The target is a GCN5-related N-acetyltransferase from Hyalangium, a member of an enzyme family that transfers acyl groups from coenzyme A to amines.

Target sequence: MRRLDEKDAAALQALCDACADYHVLIEGQPAGPDEASHQLKELPPGKLLADKFFFGLFTPRPRLVGALDLLRDFREPGEWYLGLLLFEPGVRGKGLGERVLRAAEDWARSQGAWRMRLACAEQNEGGRRFWERQGYREDKRFPPRLRGARETVFVELTRKLA

The starting design was an 84-residue minibinder: SDDNSPESKKVLAEVKKLLKSGVSDDEFVKELEKYAGSEEELERVLRVMDKYLEELDEEDEKKIRRVMAKLFGKKSPYNSRRWN

Structure prediction before any mutation:
Amino acid sequence: MRRLDEKDAAALQALCDACADYHVLIEGQPAGPDEASHQLKELPPGKLLADKFFFGLFTPRPRLVGALDLLRDFREPGEWYLGLLLFEPGVRGKGLGERVLRAAEDWARSQGAWRMRLACAEQNEGGRRFWERQGYREDKRFPPRLRGARETVFVELTRKLA
Amino acid sequence: SDDNSPESKKVLAEVKKLLKSGVSDDEFVKELEKYAGSEEELERVLRVMDKYLEELDEEDEKKIRRVMAKLFGKKSPYNSRRWN
Repeated sequence: MRRLDEKDAAALQALCDACADYHVLIEGQPAGPDEASHQLKELPPGKLLADKFFFGLFTPRPRLVGALDLLRDFREPGEWYLGLLLFEPGVRGKGLGERVLRAAEDWARSQGAWRMRLACAEQNEGGRRFWERQGYREDKRFPPRLRGARETVFVELTRKLA
Repeated sequence: SDDNSPESKKVLAEVKKLLKSGVSDDEFVKELEKYAGSEEELERVLRVMDKYLEELDEEDEKKIRRVMAKLFGKKSPYNSRRWN
């Protein structure tokens, strides 16, 4: 995996477009034409780009087949946030998601993380089952809110890393 | 603009008071939640705090950034989430 930047926006956009099933599930519509650029720059209030680690997974050819967004020390020191873990359909279901997640958790722990946090849309049953299998447990729910063309309930899940 | 509204000035005064008093990050968030009952109100609080950062030294800036992140997280998940 390597860190992505603005020069990778076209490749990342192609990955987002290949994951239309996910975007329709969460937002009720396919990814917009600027989705990749937004993902690379997106930060919650109070954080800086230096806190954001956006990685891409490439095949040897190379081709971008996965993306991972990590945010360090989000709400308190040592709590990291996984903002995205996305794979093109052709590489799913082969244990790659688990291996990438464990590598990300191990790296975050080496950098001082003791807990990882993430959000999952309530209607995303497959994502919810994946996170639970990985040892993530629900910590918080949010009220319904409009996301794209769909009103969505997000839940936050956590896992202790240390 | 909305930055000069009575609501924004009230929020800024509260932020300055809380910073000066030296309360914990969690107490800071608890007090600011009183001004953030809707998405619009939350956005106003966070906007006020973001502009205030320019007036702060490094240590106070770091504190205000932590409070902003905690307050946001009480009311909203990080919104760049996709299938994880």

The site on the target combined a largely nonpolar patch, formed by L43, P44, P45, L71, F74 and Y81, with the basic residues R75, K140, R145 and R147 and the acidic E27 and E35. All structures and outcomes here were computed, not measured, and real binding may differ.

The binder initially engaged this site mainly through its fourth helix and the tail after it. On the helix, R65, M68 and F72 lay along the target loop from P44 to L48, while A69 and K70 met target F74 and R75. In the tail, Y78 sat in the nonpolar patch and R82 paired with target E27 and E35. Each variant was built from the best design so far, called the parent sequence, and every change refers to the binder.

## Variant 1: R65M/K70L

R65M/K70L appeared highly detrimental to predicted binding. In the fourth helix, R65 had rested against target G46 and L48, and K70 against target R75. With both made hydrophobic, the binder could not be placed reliably, so no new contacts explained the loss.

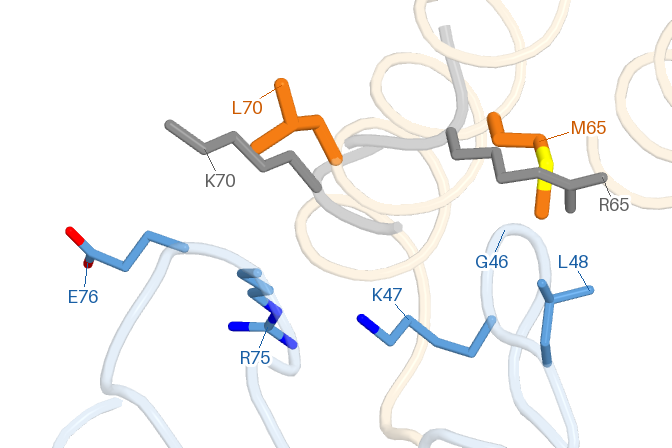
R65M/K70L is shown near target G46, L48 and R75, with old side chains in gray, new ones in orange and target residues in blue. Each close-up shows one of several predicted models, with close polar atoms joined by dashes; the text goes by what most predictions agree on, which may be fewer bonds.

## Variant 2: Y78W/W83Y

The modelled interface after Y78W/W83Y was plausibly as stable as before. Binder W78 covered the same patch as the tyrosine, giving up hydrogen bonds to target E42 and K52 but forming one from its backbone to target Y81. Binder position 83 shifted from target Y22 to L85. The patch seemed able to accept a larger aromatic ring, but the starting design remained the parent sequence.

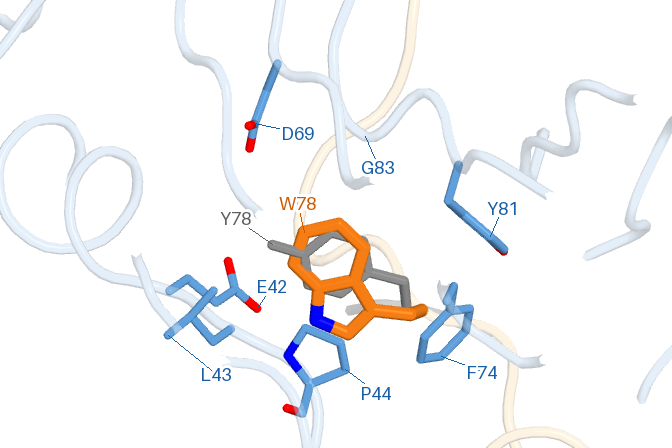
Y78W is shown among target E42, L43, P44, F74 and Y81.

## Variant 3: E39D/W83L

Once E39D/W83L was introduced, the predicted interaction weakened. In the binder's third helix, the shorter D39 preserved the salt bridge to target R145. In the tail, L83 found no lasting partner where tryptophan had leaned on target Y22. Losing that aromatic contact may have mattered, though neither change was tested alone.

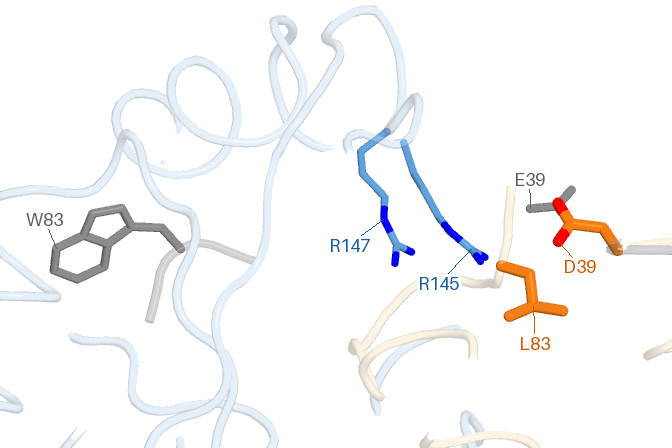
W83L and E39D are shown with target R145 and R147, with the old binder overlaid on the new pose.

## Variant 4: F72M/R82E

Set against the parent sequence, F72M/R82E was far inferior in predicted binding. Binder F72 had covered target P44, P45 and F74, and R82 had formed salt bridges with target E27 and E35. Removing the ring or putting an acid near those glutamates could each have been costly, but no dependable complex emerged to check either idea.

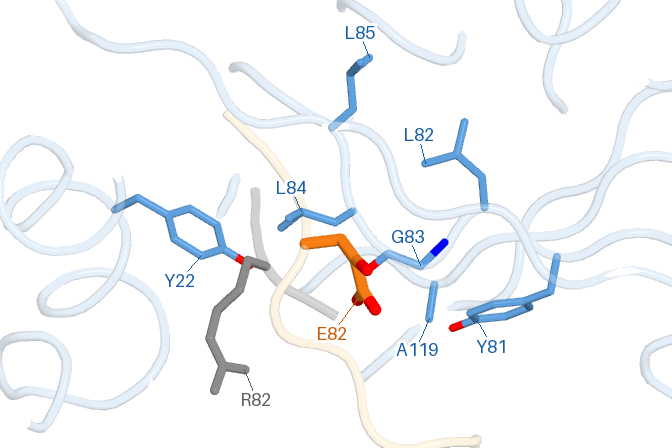
R82E is shown with target Y22, L84 and L85.

## Variant 5: K74E/S80G

With K74E/S80G, predicted binding came out stronger than for the parent sequence. Binder position 74, near the end of the fourth helix, kept its backbone hydrogen bond to target K140 and added a salt bridge to it, as like charges became opposite ones. In the tail, G80 only grazed the target, as serine had.

Elsewhere, binder K70 gained a hydrogen bond to the backbone of target R75, and binder N79 met target G83. The new charge pair was an appealing explanation, although glycine's flexibility may also have helped the tail settle. Both changes were carried forward.

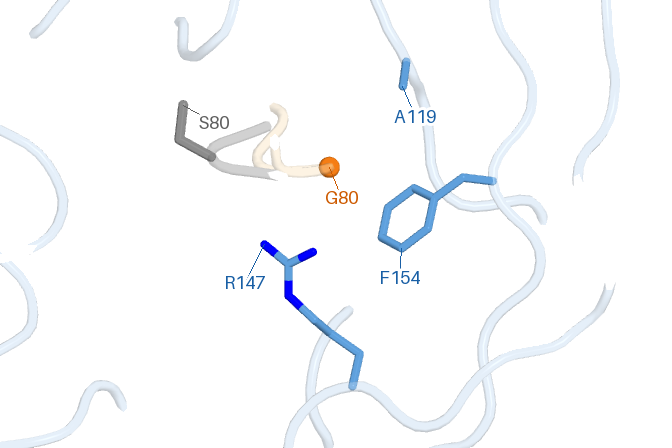
S80G is shown near target A119, R147 and F154, with the old binder overlaid on the new pose.

## Variant 6: L46K/F72W/R82L/N84Y

For L46K/F72W/R82L/N84Y, predicted affinity fell sharply relative to the new parent sequence. The tail's L82 and Y84 reached hydrophobic target residues including L85 and W131. However, binder W72 retained only target P45, and K46, in the third helix, brought a charge beside that same proline. The added tail contacts perhaps could not offset a poorer fit along the target loop.

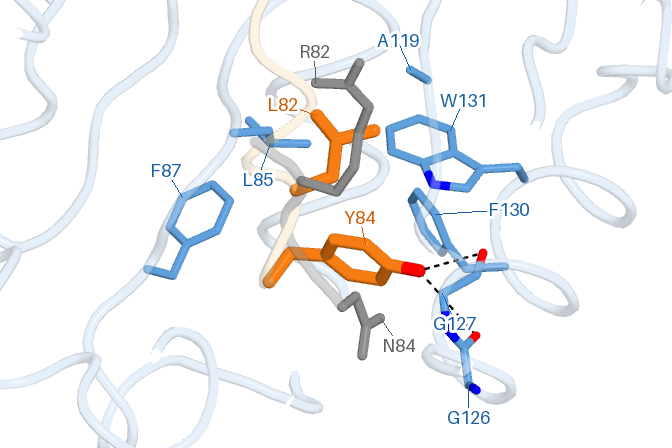
R82L and N84Y are shown with target L85, F87, F130 and W131.

## Variant 7: F72Y/S76T/P77G/N84I

F72Y/S76T/P77G/N84I appeared beneficial to predicted binding. Binder Y72 kept a ring against target P44 and P45, a favorable pairing for proline, but left target F74. T76 hydrogen-bonded to target R145 through its own backbone. G77 gave up proline's packing against target F142 and F154, and I84 lost asparagine's contact with target F130.

Binder R81 gained contact with target R147, while the salt bridge from binder E39 and the contact between binder N79 and target G83 disappeared. These contacts did not readily explain the improvement. All four changes joined K74E/S80G in the parent sequence.

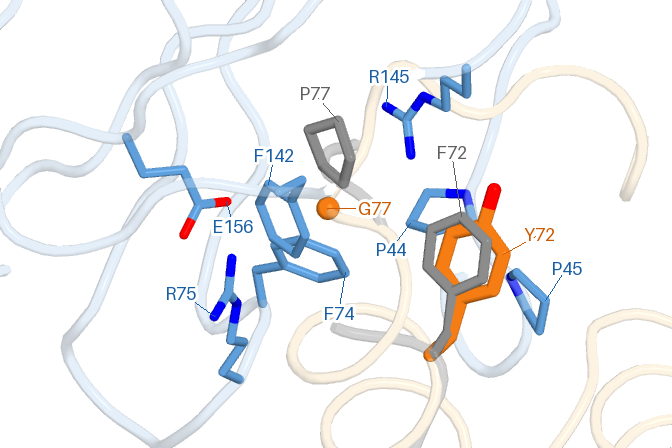
P77G and F72Y are shown with target P44, P45, F142 and R145.

## Variant 8: K70H/Y78F/R81H/I84A

The modelled interface after K70H/Y78F/R81H/I84A was plausibly much less stable. Binder H70 preserved the contacts with target R75, and A84 only brushed the surface. Lacking a hydroxyl, F78 lost the hydrogen bond to the backbone of target E42, and it also left target L71. H81 moved to target G83 and L84, abandoning arginine's salt bridge with target E35. Either polar loss could have contributed.

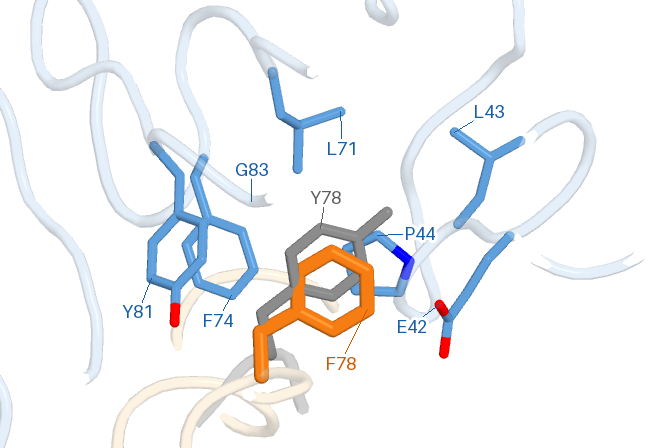
Y78F is shown among target E42, L43, P44, L71 and F74.

## Variant 9: E74L/Y78I/R81Q/I84L

Once E74L/Y78I/R81Q/I84L was introduced, the predicted interaction weakened greatly, and the binder had no reliable placement. The changes removed the charges that had paired with target K140 and E35, along with the ring in the nonpolar patch. Isoleucine is hydrophobic, but its short, branched shape may have been a poor substitute for tyrosine's broad face.

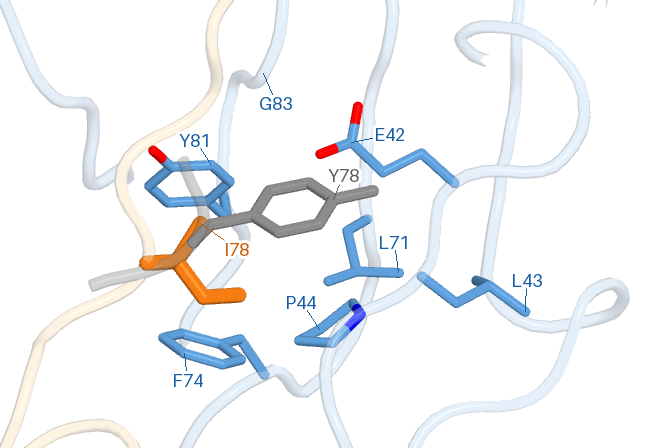
Y78I is shown with target L43, P44, L71, F74 and Y81.

## Variant 10: K70I/E74Q/Y78W/R81Y

Compared with the parent sequence, K70I/E74Q/Y78W/R81Y was far inferior in computed binding. Binder I70 still touched target R75 but lost the hydrogen bond, and neutral Q74 kept only its backbone bond to target K140. The tyrosine at binder position 81 lay against target E42, with no salt bridge to target E35. Since W78 still occupied the patch and had seemed tolerated in variant 2, the lost polar pairings were the likelier cause.

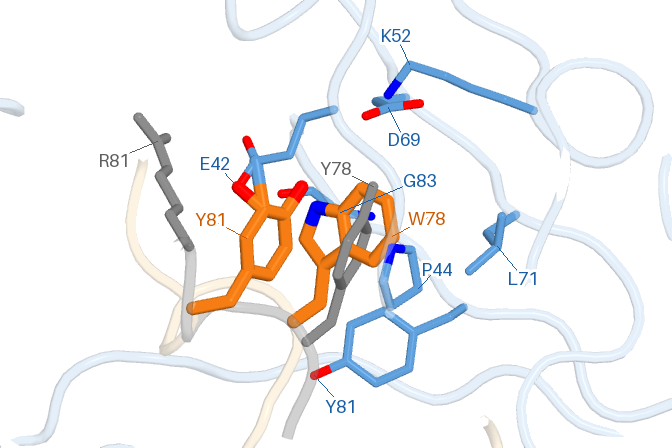
Y78W and R81Y are shown with target E42, P44, L71, Y81 and G83.

## Variant 11: R65Y/K70R/E74T/I84P

With R65Y/K70R/E74T/I84P, predicted binding came out far weaker than for the parent sequence. Threonine could not reproduce the charge pairing of binder E74 with target K140, and a rigid ring replaced the flexible R65 beside target G46 and L48. The complex was too uncertain to show which change mattered.

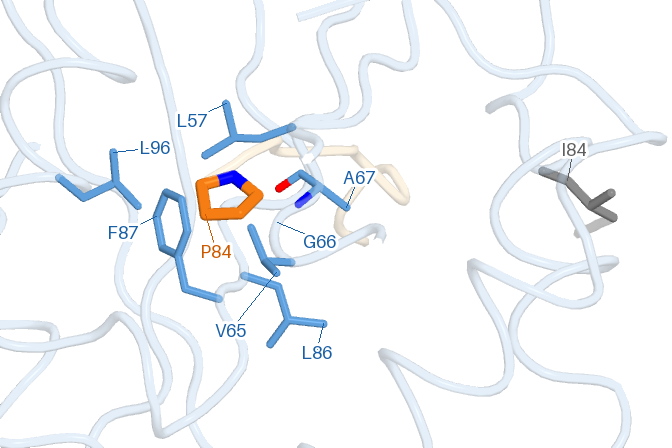
I84P is shown near target V65, L86 and F87, with the variant superimposed on the earlier design's pose.

## Variant 12: L46D/R65Q/E74Y/I84F

For L46D/R65Q/E74Y/I84F, expected affinity dropped steeply, and no convincing bound arrangement was found. Aspartate put a charge where binder L46 had made nonpolar contact with target P45, while E74Y removed the acid facing target K140. Both were plausible liabilities, inseparable here from the other changes.

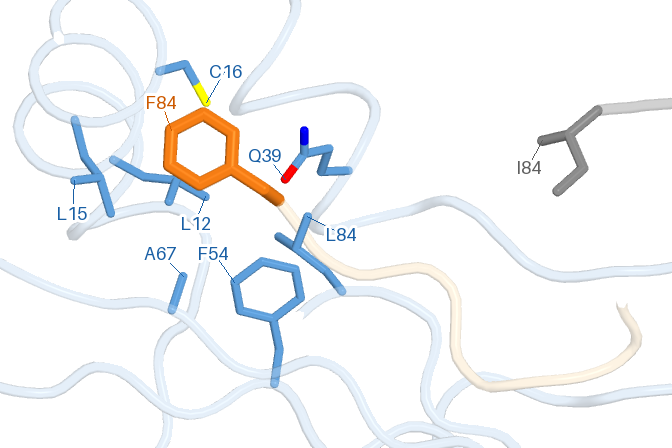
I84F is shown near target L12, L15 and F54, with the variant superimposed on the earlier design's pose.

## Variant 13: R65A/M68G/E74A/R82W

R65A/M68G/E74A/R82W appeared severely detrimental to predicted binding, leaving the binder's position unresolved. Binder R65 and M68 had together covered target P45, G46 and L48, whereas R82 no longer had a stable partner in the parent sequence. Trimming the helix's side chains probably removed useful packing and charge, and glycine may also have loosened the helix.

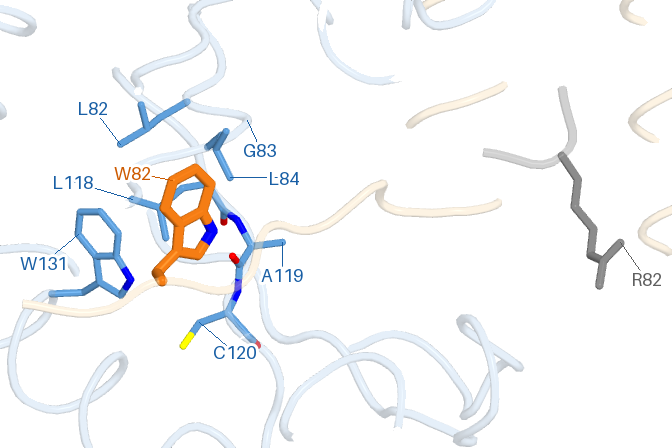
R82W is shown near target L82, L118 and W131, with the variant superimposed on the earlier design's pose.

## Variant 14: L46W/E74D/Y78M/R81E

The modelled interface after L46W/E74D/Y78M/R81E was plausibly far less stable. Methionine offered neither the ring nor the hydroxyl of binder Y78, and R81E turned the partner of target E35 into a like charge. Poorer packing and repulsion were reasonable guesses, but there was no trustworthy complex to inspect.

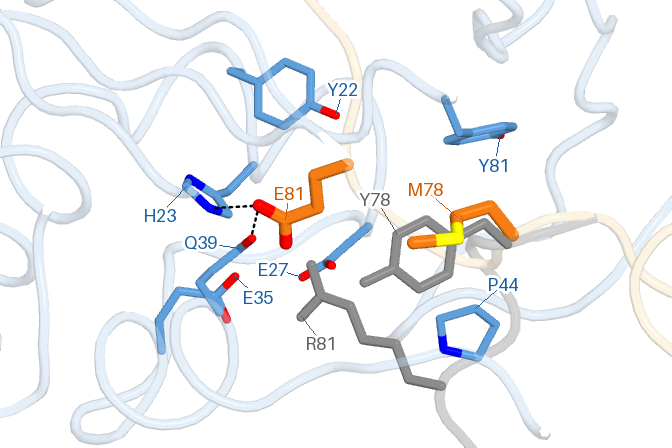
Y78M and R81E are shown with target E27, E35, P44 and Y81.

## Variant 15: K70A/Y72T/G77K/Y78F

Once K70A/Y72T/G77K/Y78F was introduced, the predicted interaction weakened drastically, with no clear binding mode. The binder lost its long side chain against target R75, its ring over target P44 and P45, and its hydroxyl for target E42. Binder K77 may also have been unwelcome near the positive target R75 and R145.

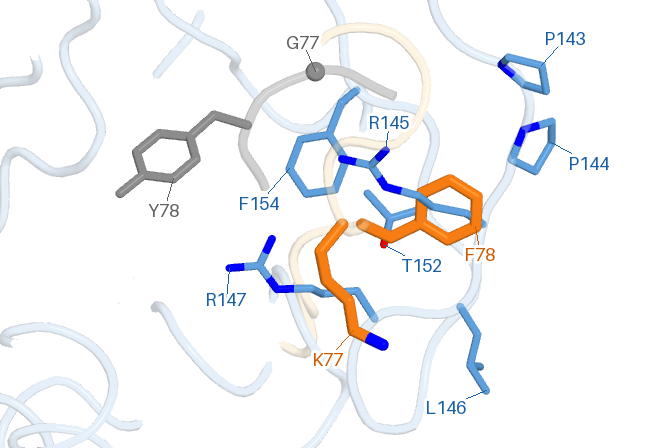
Y78F and G77K are shown with target R145, R147 and F154, with the variant superimposed on the earlier design's pose.

## Variant 16: E74D/N79T/G80V/R82M

Set against the parent sequence, E74D/N79T/G80V/R82M was inferior in predicted binding. Binder D74 switched its salt bridge from target K140 to R75, and binder K70 lost its hydrogen bond to that arginine's backbone. In the tail, T79 touched target R147 without asparagine's backbone bond, V80 pressed against target Y81, G83 and A119, and M82 made little contact. The extra packing seemingly did not repay the disturbed polar network.

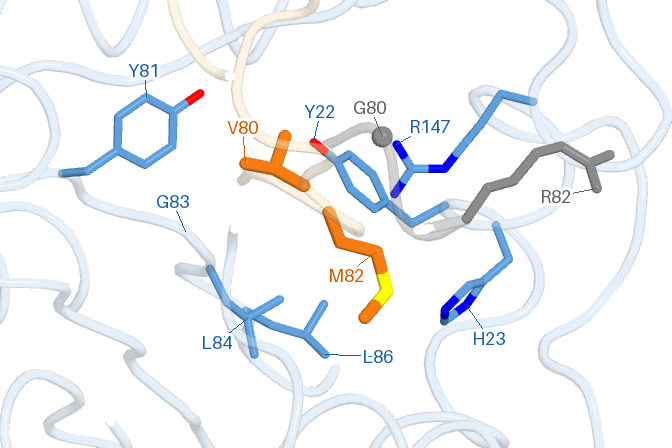
R82M and G80V are shown near target Y22, Y81 and G83, with the old binder overlaid on the new pose.

## Variant 17: E41G/G73A/G77P/G80A

For E41G/G73A/G77P/G80A, predicted affinity decreased greatly. Binder A73 touched target F74 and R75 but lacked glycine's backbone bond to the latter. P77 regained target F142 and F154, and A80 also met target F154. Although binder Y78 and N79 gained hydrogen bonds, T76 lost its bond to target R145, and R81 left target R147.

The replaced glycines may have allowed a backbone shape that stiffer residues resisted. Alternatively, G41, which had no lasting target contact, could have destabilized the binder's third helix.

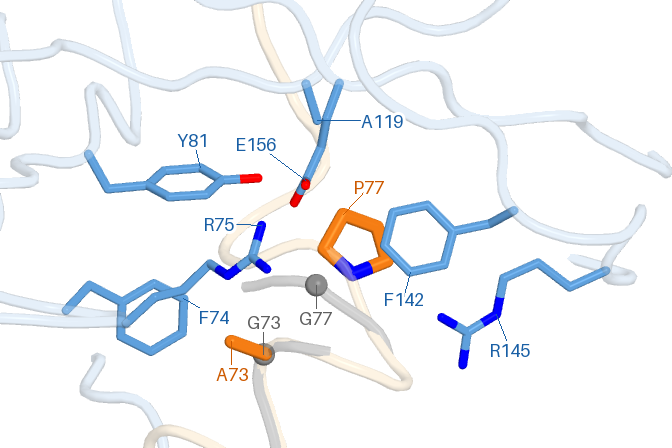
G77P and G73A are shown with target F74, R75, F142 and R145.

## The resulting design

The best design overall was variant 7, which carried F72Y/K74E/S76T/P77G/S80G/N84I. It was predicted to bind far better than the starting design, with a confidently modelled interface.

Final sequence: SDDNSPESKKVLAEVKKLLKSGVSDDEFVKELEKYAGSEEELERVLRVMDKYLEELDEEDEKKIRRVMAKLYGEKTGYNGRRWI

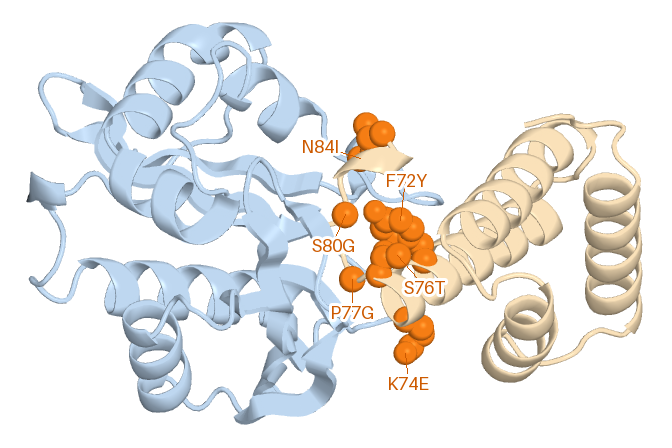
The final complex is shown with the target in pale blue, the binder in pale orange and side chains that differ from the start as orange spheres.

## What this target wanted from a binder

The predictions favored a binder that covered the target loop around P45 with nonpolar L46 and M68, a long R65 and phenylalanine or tyrosine at 72. Binder position 78 called for a large aromatic in the nonpolar patch: tyrosine also bonded to the backbone of target E42, and tryptophan seemed tolerated in one setting. Around this core, the favored design paired binder K70 with the backbone of target R75, E74 with target K140, and R81 with target E35. Glycines at binder positions 73, 77 and 80 plausibly helped its backbone reach target R75, R145 and R147.

The predictions disfavored variants that put a charge at binder position 46, stripped the helix's contact side chains, removed the ring at 72 or 78, broke the charge pairs at 74 and 81, or replaced those glycines. Extra hydrophobic contacts in the tail did not rescue the variants that gained them. Because every variant combined changes, these preferences for individual positions remained inferences.